The target, a cyclic nucleotide-binding domain-containing protein from Zhenpiania hominis, had this sequence: MKKFTLLDYVLFNGIPKEDMEMLLACIGAKIKFYKEKDDLTELLQNGQYCFLLLSGKIRMTMPNGNVRLLKENSFFGSVVFSEIVPEAAKSATYQAETLVTILVMDHEGIANPCWFSCFFHHRLRENAERLYWQG

The starting binder was an antibody Fv: VH: EVKLVESGGGLVQPGGSLRLSCATSGFTFSDYLMAWVRQPPGKALEWLAFINDPRYGDTTDYSASVKGRFTISRDNSQSILYLQMNTLRAEDSATYYCARLDFLLFAFDYWGQGTLVTVSA VL: QVLMTQTPLSLPVSLGDQASISCRSSQSLRKNSQLYLLEWYLQKPGQSPKLLIYKASNRASGVPDRFSGSGSGTDFTLKISRVEAEDLGVYYCFQNLNPPLTFGGGTKLEIK

The site centered on a target loop carrying Trp115 and Phe116, beside a helix bearing Asp19, Met22 and Cys26. The binder's heavy chain and CDR-L3 met the aromatic loop, while CDR-L1 reached exposed backbone nearby and the strand residues Lys30 and Asp106. Binder residues are prefixed H: or L: for the heavy or light chain, target residues have no prefix, and numbering runs sequentially along each chain. All structures and binding effects here were computed, not measured.

The first candidate, L:K31V/L:N32I, made the modelled interaction weaker. In CDR-L1, L:Lys31 had hydrogen-bonded to the backbone of Asn112 and Pro113, and L:Asn32 to that of Ala25 and Cys26. The mutant could not be placed reliably on the target, plausibly because valine and isoleucine side chains cannot form such bonds.

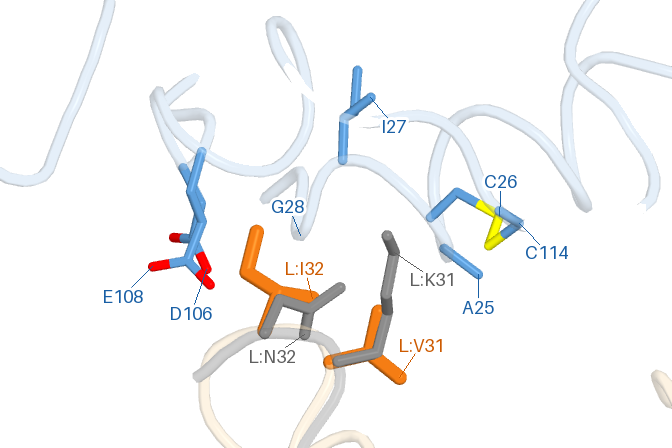
L:K31V/L:N32I overlaid on the earlier pose near Ala25, Cys26 and Cys114, with old side chains gray, new ones orange and target residues blue. These views use one predicted model apiece and draw its polar contacts as dashes; only those that persist from model to model count as bonds in the text.

Predicted affinity decreased with H:L104M/L:L35V. H:Leu104 in CDR-H3 had rested against Glu21, and L:Leu35 had grazed Ala25. Both swaps kept a hydrophobic side chain, yet the pose became uncertain, and these modest contacts do not explain why.

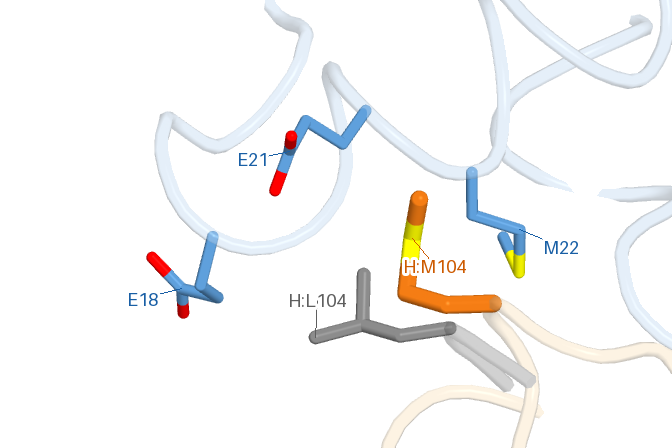
H:L104M beside Glu18, Glu21 and Met22.

H:L101F/L:K31R/L:P99L was predicted to boost binding greatly. H:Leu101 in CDR-H3 had touched Phe116, whereas the larger phenylalanine reached Trp115 as well. L:Arg31 kept the lysine's contacts and added hydrogen bonds to the backbone of Cys26 and Gly109, as suits a guanidinium group that can donate in several directions. L:Leu99 lay against Trp115, as the proline had. The gain could not be assigned to one mutation, and all three were carried into the best design so far.

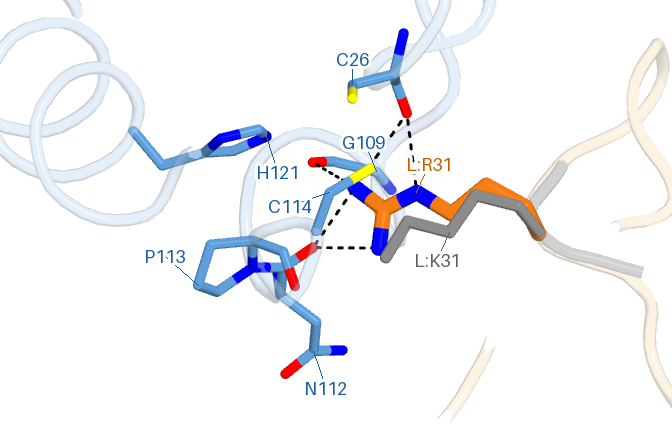
L:K31R among Cys26, Gly109, Asn112, Pro113 and Cys114.

With L:R30K/L:L35M/L:N96F, predicted affinity fell. L:Phe96 in CDR-L3 retained the asparagine's backbone hydrogen bond to Trp115 and added packing against Trp115 and Phe116, but H:Phe101 lost its contact with Trp115, suggesting that the rings competed for space. L:Lys30 gave up the arginine's faint contacts with Asp106 and Glu108, and L:Met35 only brushed the helix.

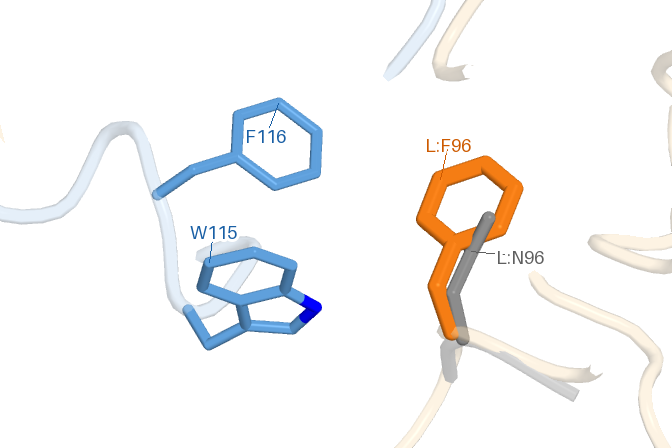
L:N96F next to Trp115 and Phe116.

H:F103L/L:L101F was predicted to destabilize the complex. H:Phe103 had spanned Met22 and Phe116, but the smaller leucine reached only Phe116. L:Phe101 touched Trp115 as its predecessor had, while H:Phe101 lost Phe116 and L:Leu99 lost Trp115. Shrinking one side chain and enlarging another may have upset the fit around the aromatic pair.

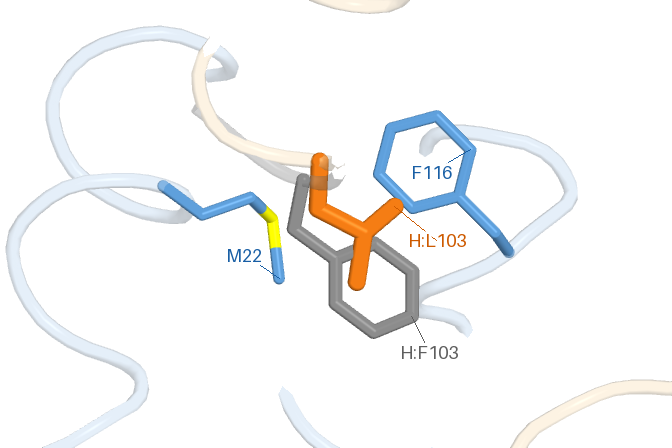
H:F103L with Met22 and Phe116.

The modelled interaction became much weaker with H:F101L/L:S33G, and no dependable pose emerged. The mutations removed the ring that had contacted both Trp115 and Phe116, along with a serine hydroxyl bonded to Asp106. Glycine may also have loosened CDR-L1, so either change could have been responsible.

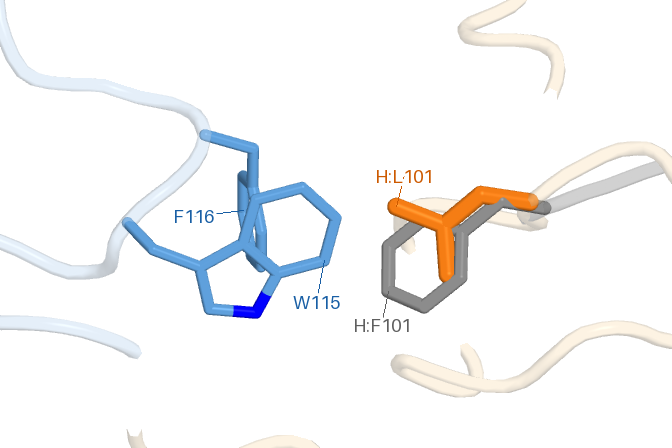
H:F101L beside Trp115 and Phe116.

Predicted affinity fell sharply for L:R31K/L:L97K/L:L101Y, whose position on the target was uncertain. Returning to lysine gave up the guanidinium that had linked helix and loop backbone. The other mutations put a charge where L:Leu97 had skimmed Trp115, and a bulky, more polar ring where L:Leu101 had pressed against it. The starting design had managed with L:Lys31, so that reversal was probably not the whole story.

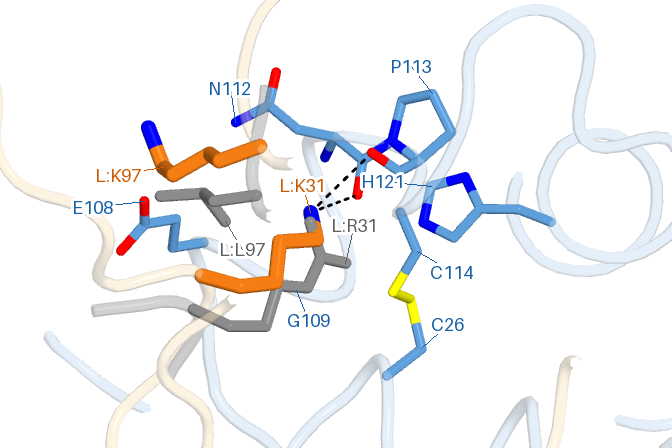
L:R31K/L:L97K, shown with Cys26, Gly109, Asn112, Pro113 and Cys114.

H:F106I/L:S33E left predicted affinity essentially unchanged. H:Phe106 in CDR-H3 had covered Met22, Ala25, Cys26 and Phe116, of which isoleucine kept only Phe116. L:Glu33 traded the serine's hydrogen bonds to Asp106 for a salt bridge with Lys30, and L:Asn32 lost its bond to Cys26. The new charge pair may have offset the losses, but neither mutation was retained.

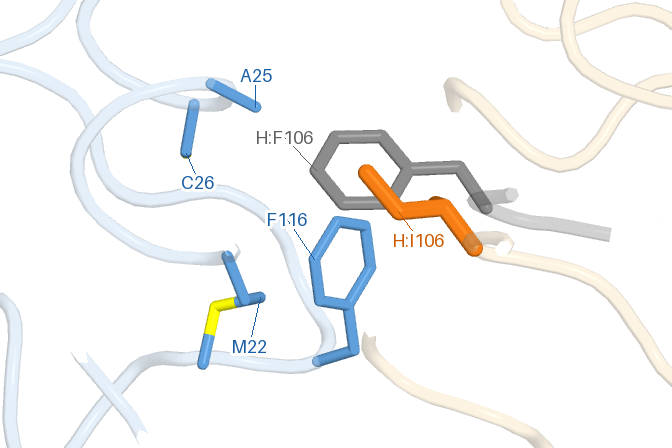
H:F106I facing Met22, Ala25, Cys26 and Phe116.

L:S33N/L:L101F was predicted to diminish binding severely, and its pose was unreliable. Asparagine might not have reproduced the short serine's bonds to Asp106, and it had no charge to pair with Lys30. L:Leu101 was again replaced by an aromatic residue, as in two earlier weakened candidates, hinting at limited room beside Trp115.

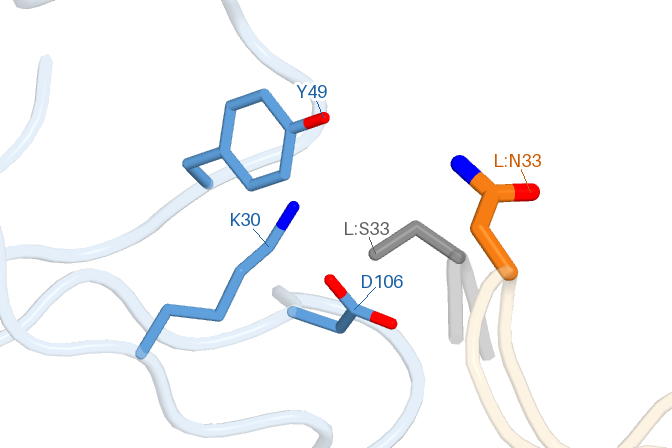
L:S33N near Lys30, Tyr49 and Asp106.

Predicted affinity decreased for H:N52F/L:Q34E. In CDR-H2, H:Asn52 had hydrogen-bonded to the backbone of Phe116, and phenylalanine replaced that bond with packing against Phe116 and Phe119. L:Glu34 formed a salt bridge with Lys30 but lost the glutamine's bond to the Gly28 backbone. Neighboring L:Asn32 and L:Ser33 also lost bonds to Cys26 and Asp106, respectively. The new contacts apparently did not repay the lost hydrogen bonds.

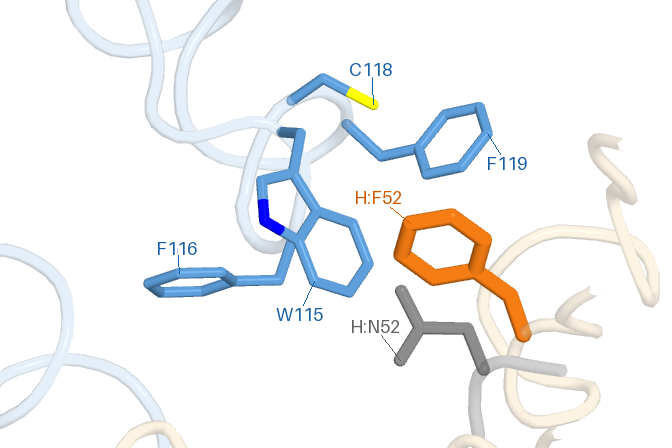
H:N52F beside Trp115, Phe116 and Phe119.

H:Y56K/L:S33E made the modelled interaction stronger. H:Tyr56 in CDR-H2 had hydrogen-bonded to Asp19 and leaned on Phe120. Lysine made a salt bridge with Asp19 and lay against both Met22 and Phe120, a natural role for a charged tip on a long hydrocarbon stem. L:Glu33 again exchanged Asp106 for Lys30, and L:Asn32 again lost its bond to Cys26. Neither mutation was tested alone, and together they gave the best design so far.

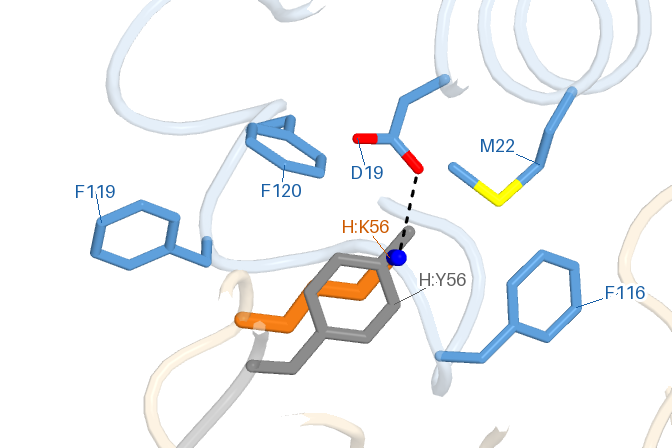
H:Y56K with Asp19, Met22 and Phe120.

With H:K56V/L:L97T, predicted affinity dropped steeply. The short, neutral valine touched Phe119 but lost the salt bridge to Asp19 and the contacts with Met22 and Phe120. L:Thr97 stayed at the fringe of Trp115, much like the leucine, making the heavy-chain mutation the likelier cause.

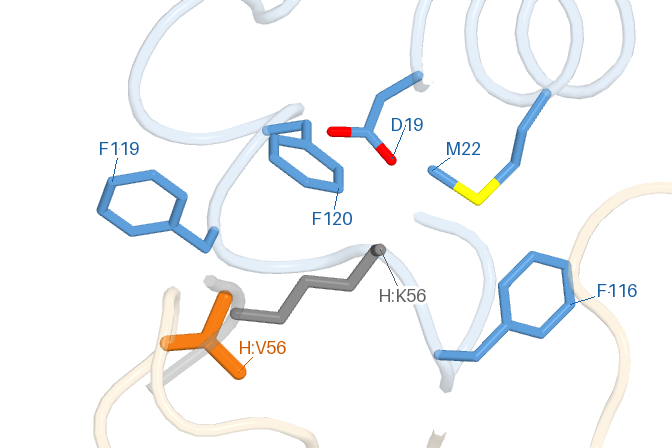
H:K56V near Asp19, Met22, Phe119 and Phe120.

L:R31F/L:N32L/L:L97V was predicted to destabilize the complex greatly, and no trustworthy pose was found. L:Arg31 had bonded to the backbone of Cys26, Gly109 and Asn112, and L:Asn32 to that of Ala25. As in the first candidate, hydrophobic replacements would have left those backbone groups without partners. L:Val97 altered only a marginal contact with Trp115.

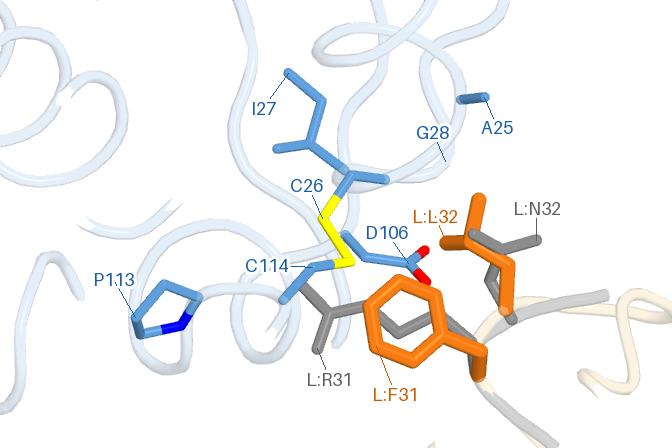
L:R31F/L:N32L overlaid on the earlier pose near Ala25, Cys26, Gly28 and Cys114.

Predicted affinity held about steady with H:K56R/L:E33D/L:L97Y. H:Arg56 kept the salt bridge to Asp19 and the contact with Phe120, though not Met22. L:Asp33 still paired with Lys30, and L:Tyr97 remained peripheral to Trp115. Charge seemed to matter more than exact shape at the two salt bridges. The best design so far stayed as it was.

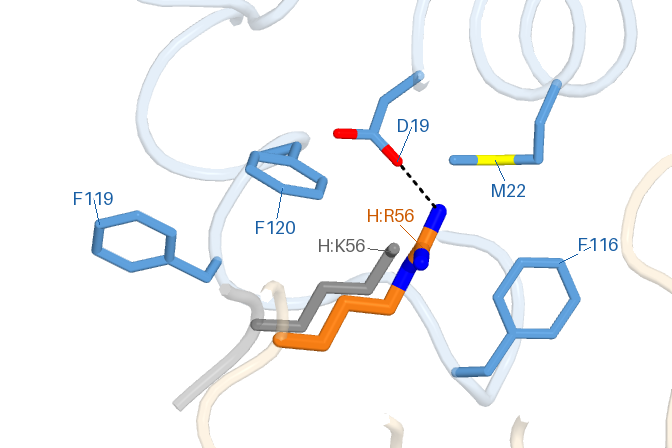
H:K56R with Asp19, Met22 and Phe120.

H:R55Q/L:E33L/L:L99I was predicted to diminish binding. H:Arg55 in CDR-H2 had formed salt bridges with Glu18 and Asp19, whereas glutamine offered only a hydrogen bond to Glu18. L:Leu33 gave up Lys30 for packing against Tyr49 and Asp106 and a backbone bond to Asp106, while L:Ile99 stayed on Trp115. CDR-L1 regained bonds to Pro113 and Cys26, but the lost charge pairs probably mattered more.

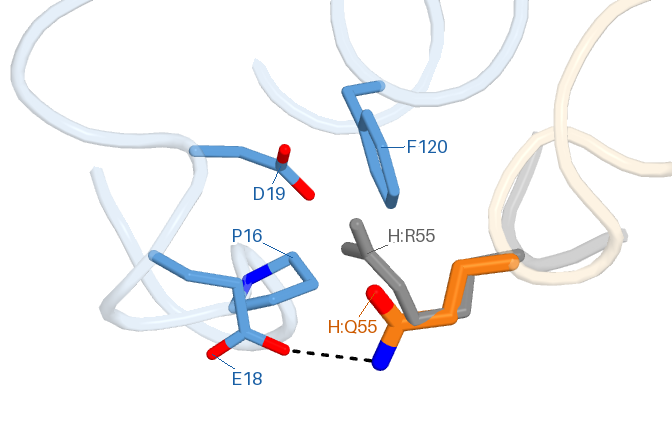
H:R55Q beside Glu18 and Asp19.

Predicted affinity rose with H:D58E/H:F106M/H:F108R, and the mutations were kept. Flexible H:Met106 preserved the phenylalanine's contacts with Met22 and Phe116, unlike the earlier isoleucine, but let go of Ala25. Neither aspartate nor glutamate at H:58 engaged the target consistently, and H:Arg108 only grazed Trp115, as the phenylalanine had. These contacts do not explain the gain.

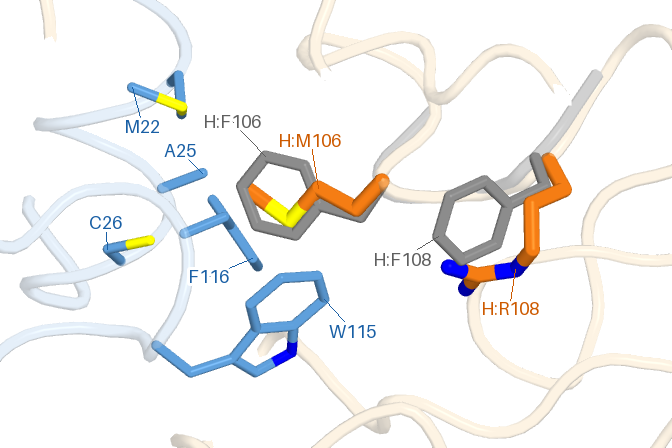
H:F106M/H:F108R near Met22, Ala25, Trp115 and Phe116.

That candidate was the best overall, with a confidently modelled interface and a predicted affinity far above that of the start. It carried H:Y56K/H:D58E/H:L101F/H:F106M/H:F108R and L:K31R/L:S33E/L:P99L.

Its sequence was: VH: EVKLVESGGGLVQPGGSLRLSCATSGFTFSDYLMAWVRQPPGKALEWLAFINDPRKGETTDYSASVKGRFTISRDNSQSILYLQMNTLRAEDSATYYCARFDFLLMARDYWGQGTLVTVSA VL: QVLMTQTPLSLPVSLGDQASISCRSSQSLRRNEQLYLLEWYLQKPGQSPKLLIYKASNRASGVPDRFSGSGSGTDFTLKISRVEAEDLGVYYCFQNLNLPLTFGGGTKLEIK

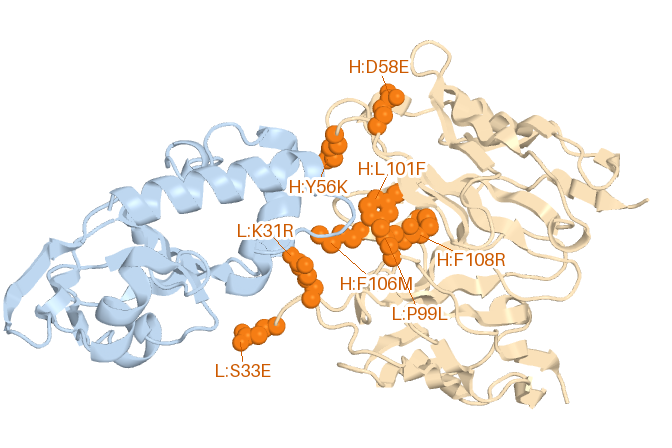
The whole final complex, with the target pale blue, the binder pale orange and the side chains that differ from the start as orange spheres.

For this target, the predictions favored a closely fitted hydrophobic surface around Trp115, Phe116 and Met22. That meant phenylalanine at H:101 and H:103, methionine or phenylalanine at H:106, and leucine at L:99 and L:101, supported by H:Leu33 and H:Phe50. Around that core, they favored hydrogen-bonding side chains facing exposed target backbone, namely L:Arg31, L:Asn32 and H:Asn52. At the edges they favored complementary charges, with arginine at H:55 and lysine or arginine at H:56 facing the acidic Glu18 and Asp19 patch, and glutamate or aspartate at L:33 facing Lys30.

Because mutations always came in groups, these preferences remain inferences. The predictions argued against making the backbone-binding residues hydrophobic, removing the salt bridges, shrinking the phenylalanines at H:101 and H:103, or crowding Trp115 with extra rings at L:96 and L:101.